# Editing an antibody against a FeoA-like protein

The target is a ferrous iron transporter FeoA-like domain-containing protein from the Terrabacteria group, and the sequence may cover just one domain. The site combines an aromatic-rich loop with neighbouring strands and helices. The binder is an antibody Fv with a heavy chain (HC) and a light chain (LC), each numbered sequentially. All structures here are computed, and every change in binding is a prediction rather than a measurement.

Target sequence: MINALITLHHFDQLEQPVAARLHSLGLTEGSKILLLQRYPFHGPVIIESNHQRIALRYRIFSILTQPPRGNFHGNRTDW

Starting design: VH: EVKLLESGGGLVKPGGSLKLSCTASGITSSLYWSSWVRQIPEKRLEWVASINYQGNKNYPDSVAGRFTISRDNVRNILYLQMSSLRSEDTALYYCAREGGHLYWGQGTLVTVSS VL: DIVMTQAAFSNPVTLGTSASISCRSTKSLLFFFDFILLYWYLQKPGQSPQLLIYQLSDRASGVPNRFSSSGSGTDFTLRISRVEAEDVGVYYCAQAVFLTITFGGGTKLEIK

In silico complex, binder last:
Amino acid sequence: MINALITLHHFDQLEQPVAARLHSLGLTEGSKILLLQRYPFHGPVIIESNHQRIALRYRIFSILTQPPRGNFHGNRTDW
Amino acid sequence: EVKLLESGGGLVKPGGSLKLSCTASGITSSLYWSSWVRQIPEKRLEWVASINYQGNKNYPDSVAGRFTISRDNVRNILYLQMSSLRSEDTALYYCAREGGHLYWGQGTLVTVSS
Amino acid sequence: DIVMTQAAFSNPVTLGTSASISCRSTKSLLFFFDFILLYWYLQKPGQSPQLLIYQLSDRASGVPNRFSSSGSGTDFTLRISRVEAEDVGVYYCAQAVFLTITFGGGTKLEIK
């Protein structure tokens, strides 16, 4: 499995309970994570942070991995 | 704009083989999952193969050992090699690929009949 | 194996009213404690399938909020408020637990 290092952004776009849950797991704006697994058909995404494996909803992962504001590389926000 | 186009379908006798292709254009990121889904003429949808970014392949028992999914990442082509075809394999075969969104082709018809 | 069951036809609906489409699975679709891997697809006449709803309740891009989905681990409902003529087609539920996908038989939405 090829692990990609990804930086998380856009926590301000999440519902408050969702953001709070991710913060309790040690994930914040600018956190670096390893992408371990993508399940097909808009399925869950498994990441690793601080030696923990965390499952994210596809929607949440998509928000957190959107290009930073000012990125003009096209419409890749949904990966 | 992403476009998927299947080809390679046709009429084949039981026990025969076909190789389907799915070309993709307009994709700007890696395809992390690619799949074949068939539609039996009476509206049933059936998944028949998937391949992920790392090349891991999955099949249902109904086609395991007879169908092989593969891809050419340079040319962005997805393949389905079908062998030992049976009448129940008659269907419209769709390519479905994830490269940001979930995209579907138009399908290519496979008819297995004596 | 997980079997997904749907009635072949919905009750016919009047334009502008609500429709509900039911789906039942033979096993729980729960994954990783709180993910329910239940999906809804629409196939309009002459078109390929399109994803409406993923992971029980998340709408795919471009799907209006008059489409919603709810349910438990084995019993699920797609609800369409203010049905429009372009909503005609066959609605498939599907499950995707364990890197596989299994579709229901489809429910045809009819307008009276």
């Amino acid at each position: 499995m090829i692990n990609a290092l990804i930086t998380l952004h856009h926590f301000d776009q999440l519902e408050q309970p969702v953001a709070a849950r991710l913060h309790s797991l040690g994930l914040t704006e600018g956190s670096k994570i390893l992408l371990l697994q993508r399940y097909p058909f808009h399925g869950p995404v498994i990441i690793e942070s601080n030696h923990q494996r965390i499952a994210l909803r596809y929607r949440i992962f998509s928000i957190l991995t959107q290009p930073p504001r000012g990125n003009f590389h096209g419409n890749r926000t949904d990966w | 704009e992403v476009k998927l186009l299947e080809s390679g379908g046709g009429l084949v006798k039981p026990g025969g083989s076909l190789k389907l292709s799915c070309t993709a254009s307009g994709i700007t990121s890696s395809l992390y999952w690619s799949s074949w889904v068939r539609q039996i003429p009476e509206k049933r949808l059936e998944w028949v193969a998937s391949i992920n970014y790392q090349g891991n392949k999955n099949y249902p028992d109904s086609v395991a050992g007879r169908f092989t999914i593969s891809r050419d990442n340079v040319r962005n082509i997805l393949y389905l090699q079908m062998s030992s075809l049976r009448s129940e394999d008659t269907a419209l075969y769709y390519c479905a690929r994830e490269g940001g969104h979930l995209y579907w082709g138009q399908g290519t018809l496979v008819t297995v009949s004596s | 194996d997980i079997v997904m069951t749907q009635a072949a036809f919905s009750n016919p609906v009047t334009l502008g009213t609500s429709a509900s489409i039911s789906c039942r699975s033979t096993k729980s679709l729960l994954f990783f404690f709180d993910f329910i891997l239940l999906y809804w697809y629409l196939q309009k006449p002459g078109q390929s399938p399109q994803l409406l709803i993923y992971q029980l309740s998340d709408r795919a891009s471009g799907v209006p909020n008059r489409f919603s989905s709810s349910g438990s681990g084995t019993d699920f409902t797609l609800r369409i408020s203010r049905v429009e003529a372009e909503d005609v087609g066959v609605y498939y539920c599907a499950q995707a637990v364990f890197l596989t996908i299994t579709f229901g038989g489809g429910t045809k939405l009819e307008i009276k």

The target loop runs through R38, Y39, P40, F41, H42, G43 and P44, and both chains contact it. The LC also covers the target stretch from A55 to R59. Each mutant is compared with the parent, meaning the best design so far. Binder residues carry an HC or LC label, and unlabelled residues belong to the target.

## HC Y53L

With HC Y53L, in CDR-H2, predicted affinity stays about level. The tyrosine packs against target I2, while the smaller leucine only grazes M1. This contact with the target's N-terminus appears to contribute little, and the parent is kept.

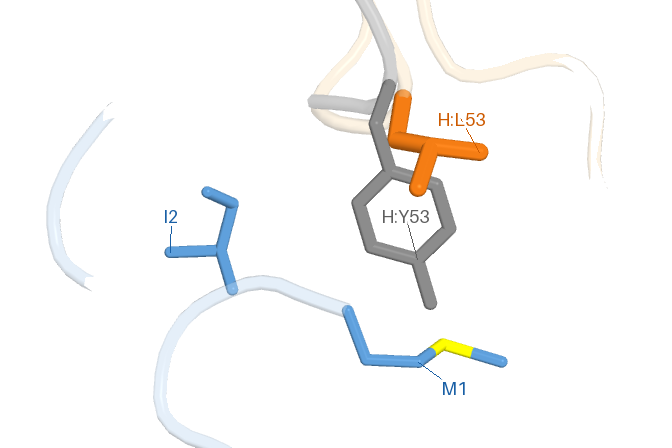
HC Y53L near target M1 and I2, with the old side chain gray, the new one orange and target residues blue. Throughout, dashed lines are the polar contacts of just the one model drawn; a bond that most other predictions lack is treated as absent in the text.

## LC L99N

LC L99N, in CDR-L3, leaves predicted affinity essentially unchanged. Leucine lies against target Y39 and P40, and the polar asparagine keeps only Y39. Nearby, LC Y39 loses its contacts with F41, and LC Q55 shifts from G43 to P44. Leucine's hydrophobicity seems dispensable here, but the edit offers no gain and is dropped.

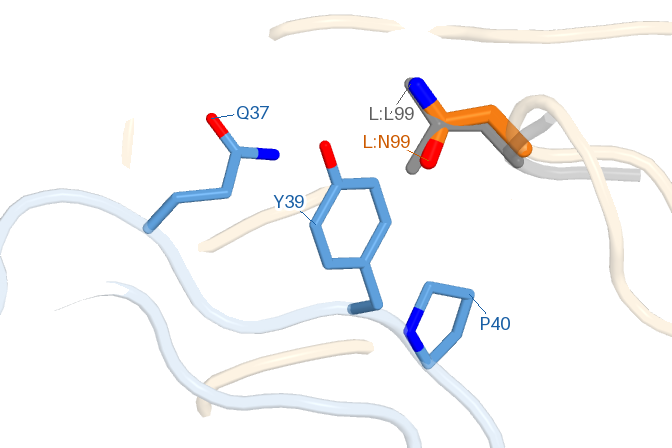
LC L99N with target Q37, Y39 and P40.

## LC D58E

Predicted affinity falls sharply with LC D58E. The CDR-L2 aspartate forms salt bridges with target R57 and R59, whereas the mutant cannot be placed on the target with confidence. Glutamate keeps the charge and adds one methylene, which suggests that the carboxylate's position matters as well as its charge. Aspartate stays.

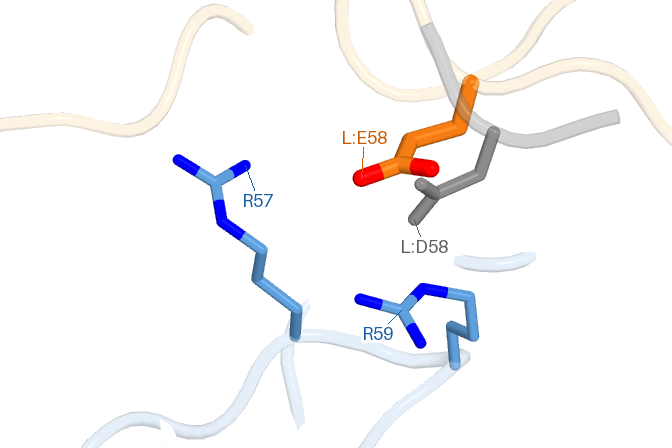
LC D58E beside target R57 and R59.

## LC S57K

LC S57K makes no appreciable difference to predicted affinity. The CDR-L2 serine hardly reaches target R57. Lysine packs against that arginine but also brings a like charge close to it, so the two effects may cancel. The edit is not kept.

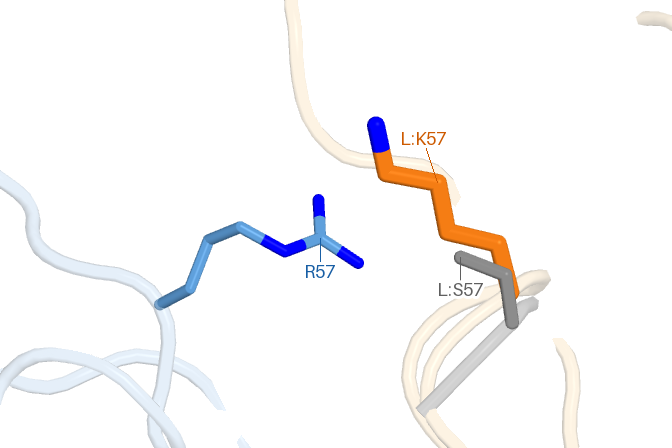
LC S57K next to target R57.

## HC E98L

For HC E98L, predicted affinity decreases greatly. This CDR-H3 glutamate hydrogen-bonds to the backbone of target F41 and H42 and to the H42 side chain. Leucine can make none of these bonds, probably leaving the loop's polar groups without a partner, and no reliable binding pose emerges. The parent stands.

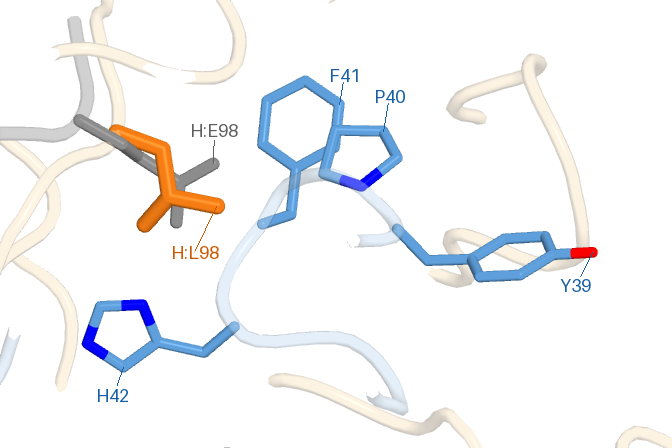
HC E98L laid onto the parent's pose, with target Y39, P40, F41 and H42.

## LC F31W

Predicted affinity holds steady with LC F31W, in CDR-L1. Tryptophan covers target Y39 and P44 just as phenylalanine does. Around it, LC F33 picks up A55, while LC F32 loses I46 and A55. The larger ring seems to redistribute packing without improving it, so phenylalanine remains.

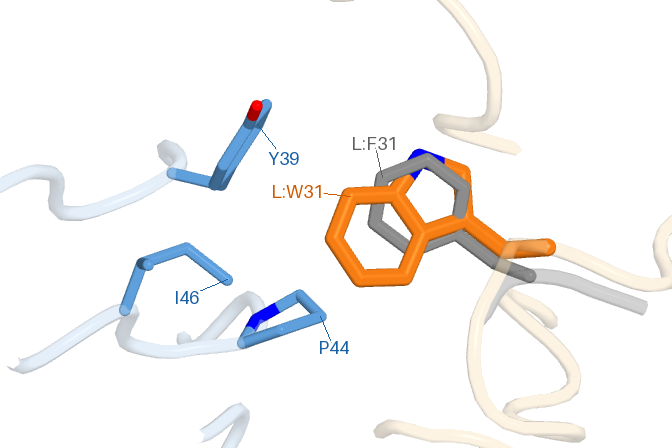
LC F31W with target Y39, P44 and I46.

## HC Q54W and HC E98Y

Together, HC Q54W and HC E98Y make predicted affinity fall steeply. The CDR-H2 glutamine only brushes target I2, while the glutamate holds the F41–H42 loop. The mutant has no dependable pose. Losing the glutamate is a plausible cause, given HC E98L, but the tryptophan's effect cannot be separated. Both edits are discarded.

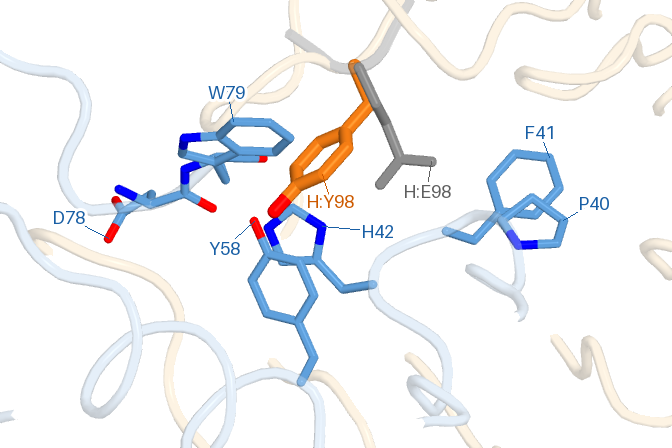
HC E98Y laid onto the parent's pose, with target P40, F41, H42, Y58, D78 and W79.

## LC L99Y

Predicted affinity rises with LC L99Y. Tyrosine gives up leucine's contact with target P40, keeps Y39 and adds a hydrogen bond to Q37. Elsewhere, new hydrogen bonds join HC Y32 to R38 and LC Y39 to the H42 backbone. A long aromatic side chain with a polar tip may suit this edge of the loop, offering reach that leucine and asparagine lack. This mutant becomes the parent.

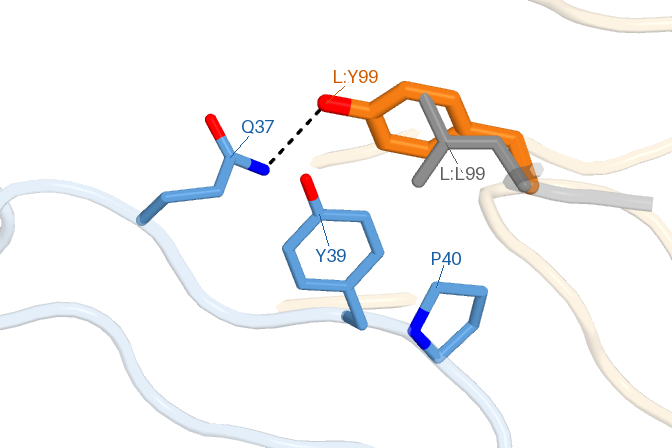
LC L99Y with target Q37, Y39 and P40.

## HC G100Y

HC G100Y, in CDR-H3, barely moves predicted affinity. The backbone hydrogen bond to target Y58 survives, and the new ring packs against W79 at the target's C-terminus. That end of the chain may be too mobile to reward extra contact. Glycine is retained.

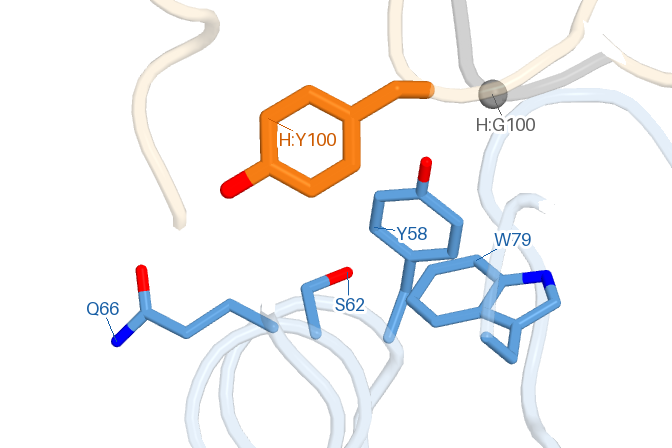
HC G100Y with target Y58, S62, Q66 and W79.

## LC F32Y and LC Y54K

A large decrease in predicted affinity follows LC F32Y with LC Y54K. In the parent, the CDR-L1 phenylalanine rests on target I46 and A55, and the framework tyrosine on H42, Y58 and R59. The mutant yields no trustworthy pose. Lysine removes a ring and puts positive charge near an arginine, while the added hydroxyl faces a hydrophobic patch. Either could be responsible, and neither is kept.

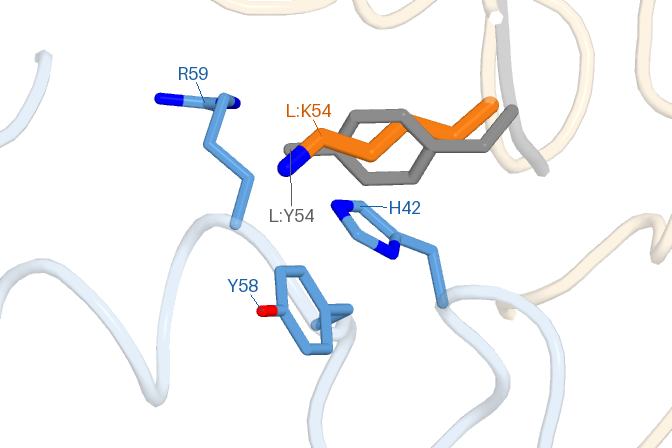
LC Y54K laid onto the parent's pose, with target H42, Y58 and R59.

## LC D58Y

With LC D58Y, predicted affinity again falls a long way. Tyrosine cannot replace the salt bridges to target R57 and R59, and the binding pose becomes uncertain. Taken with LC D58E, this suggests a need for a side chain that is both short and acidic. The parent is unchanged.

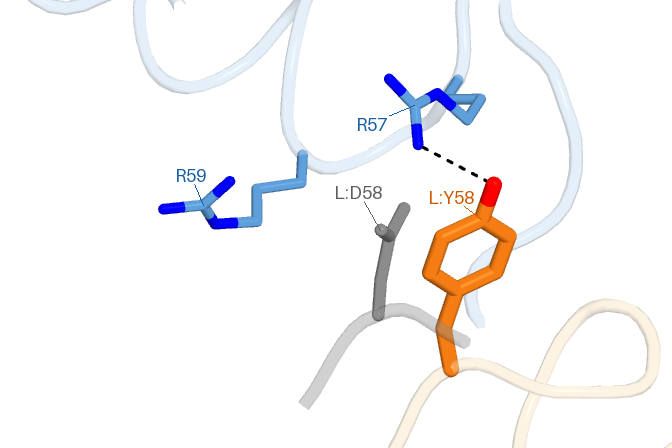
LC D58Y beside target R57 and R59.

## LC F35I

LC F35I increases predicted affinity. The CDR-L1 phenylalanine packs on target P44, A55, L56 and R57, and isoleucine keeps all but P44. New packing appears elsewhere: HC V37 on F41, HC Y53 on M1 and LC F31 on I46. The more compact side chain may let the whole Fv settle closer. The edit is carried forward.

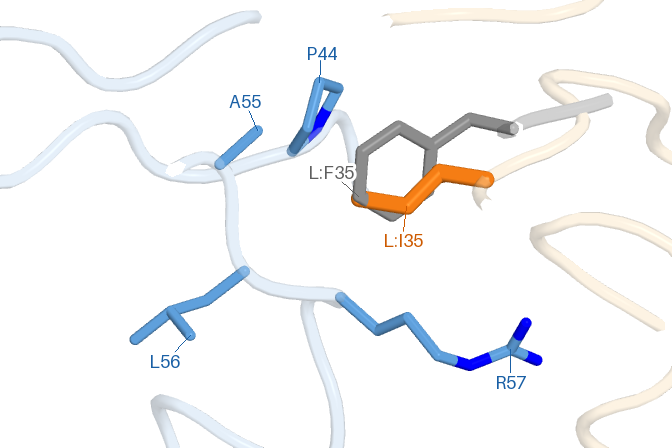
LC F35I with target P44, A55, L56 and R57.

## LC L37I and LC I101V

Predicted affinity decreases when LC L37I is paired with LC I101V. The CDR-L1 position still touches target P44, and the CDR-L3 position still touches F41. LC Y39 loses its packing on H42 but gains a hydrogen bond to the F41 backbone. Valine may fill the space beside F41 less well, though these contacts do not clearly explain the loss. The pair is dropped.

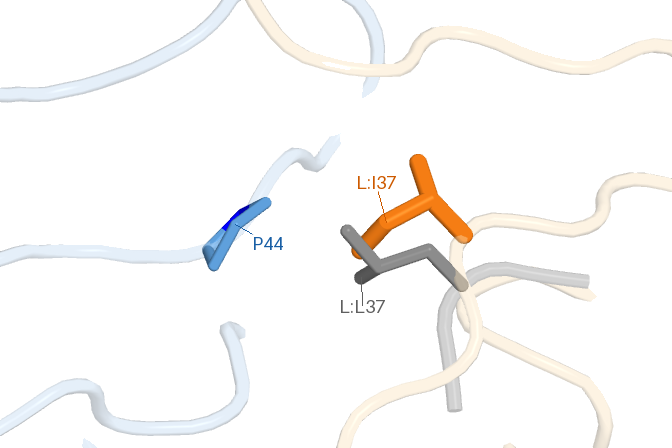
LC L37I against target P44.

## HC S50W and HC G100L

Combining HC S50W with HC G100L makes predicted affinity fall. In CDR-H2, tryptophan packs on target F41, which serine scarcely reaches, but HC S35 and HC V37 lose that same ring. Leucine keeps the backbone bond to Y58 and adds W79, while HC Y32 loses its hydrogen bond to Y58. The tryptophan may displace F41 from its pocket, although neither edit is tested alone. The parent stays.

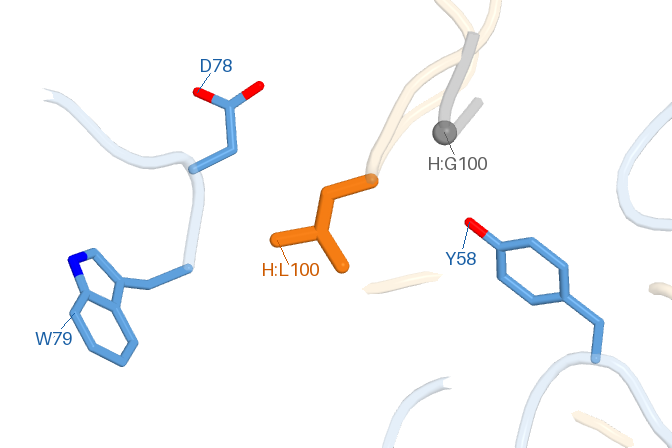
HC G100L with target Y58, D78 and W79.

## LC L37I and LC F98G

When LC L37I comes with LC F98G, predicted affinity increases. Isoleucine maintains the contact with target P44, while glycine in CDR-L3 gives up phenylalanine's packing on Y39. CDR-L1 changes its contacts: LC F33 gains L25, I54 and A55, as LC F31 leaves I46 and LC F32 leaves A55. Removing a ring may give the loops room to repack, but the gain belongs to the pair. Both edits enter the parent.

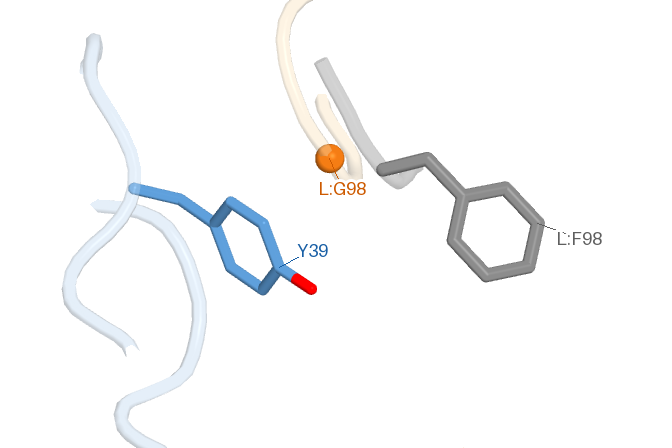
LC F98G near target Y39.

## HC E98Q

HC E98Q brings a large fall in predicted affinity. Glutamine still hydrogen-bonds to target H42 and adds a bond to Y58, but it loses the bond to the F41 backbone. HC V37 also loses F41, and LC F33 loses L25. An amide swaps one accepting oxygen for a donor and removes the charge, so the loop probably needs the carboxylate itself. Glutamate stays.

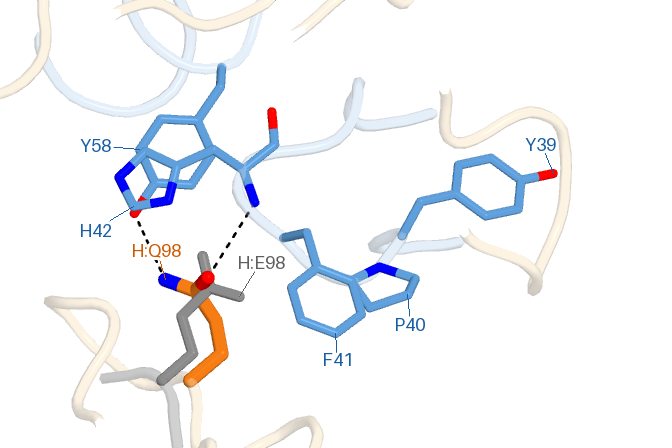
HC E98Q with target Y39, P40, F41, H42 and Y58.

## LC Y99H

Predicted affinity decreases markedly with LC Y99H. In this parent, the tyrosine packs on target Y39 and no longer bonds to Q37. Histidine only skims Q37, Y39 and P40, and HC V37 loses F41. The smaller ring seems unable to maintain the packing, which may matter more now that LC F98 is gone. Tyrosine is kept.

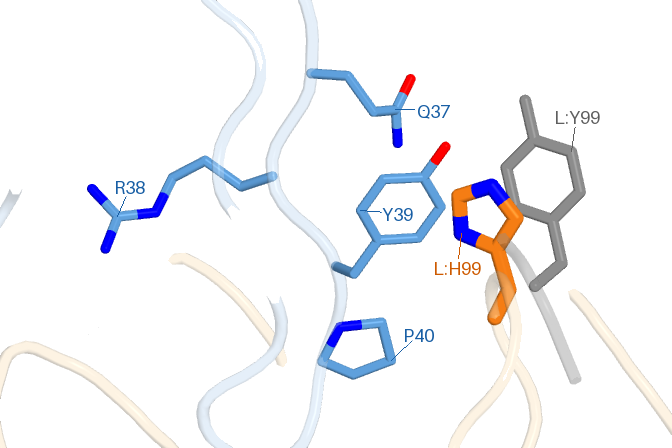
LC Y99H with target Q37, R38, Y39 and P40.

## HC E98Q and LC I101D

With HC E98Q and LC I101D together, predicted affinity falls heavily. The parent's glutamate bonds to the target loop and its isoleucine packs on F41, but the mutant has no credible pose. Aspartate is a poor chemical match for a phenyl ring, yet HC E98Q is very damaging alone, so the aspartate's share is unknown. Neither edit is kept.

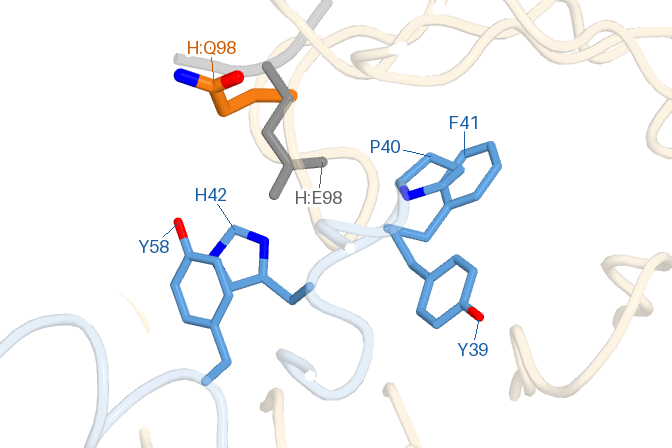
HC E98Q laid onto the parent's pose, with target Y39, P40, F41, H42 and Y58.

## What the target wants from a binder

The best design carries LC F35I, LC L37I, LC F98G and LC L99Y. Its predicted affinity is far above that of the start, and its interface is modelled with moderate confidence.

Final design: VH: EVKLLESGGGLVKPGGSLKLSCTASGITSSLYWSSWVRQIPEKRLEWVASINYQGNKNYPDSVAGRFTISRDNVRNILYLQMSSLRSEDTALYYCAREGGHLYWGQGTLVTVSS VL: DIVMTQAAFSNPVTLGTSASISCRSTKSLLFFFDIIILYWYLQKPGQSPQLLIYQLSDRASGVPNRFSSSGSGTDFTLRISRVEAEDVGVYYCAQAVGYTITFGGGTKLEIK

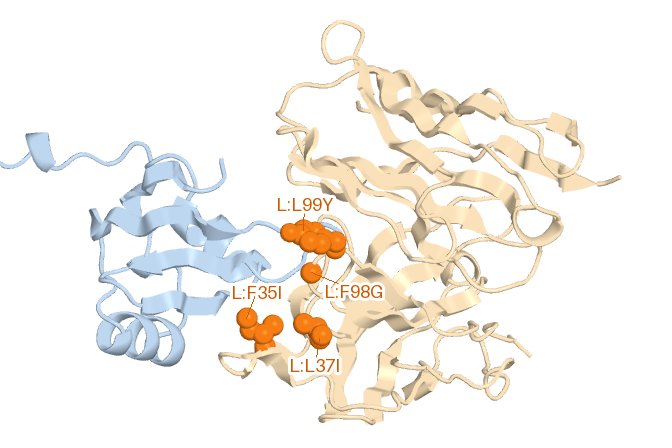
The final complex, with the target pale blue, the binder pale orange and side chains that differ from the start as orange spheres.

The predictions favor two precisely placed acids: glutamate at HC 98 for the target's F41–H42 loop, and aspartate at LC 58 beside R57 and R59. Even their closest chemical relatives among the edits tried bring large predicted losses.

Around these anchors, the models favor fit over bulk. Target F41 sits among HC S35, HC V37, HC W47 and LC I101. Target Y39 is best served by tyrosine at LC 99, and the A55–R57 stretch by a compact isoleucine at LC 35. Isoleucine at LC 37 and glycine at LC 98 are favored as a pair, with LC F33 covering the hydrophobic patch of L25, I54 and A55.

The predictions argue against replacing either acid or shrinking LC Y99 to histidine. More tentatively, since the evidence comes from paired edits, they discourage crowding or charging the F41 pocket and putting lysine in place of LC Y54. Extra bulk at LC 31 or HC 100 brings no predicted benefit.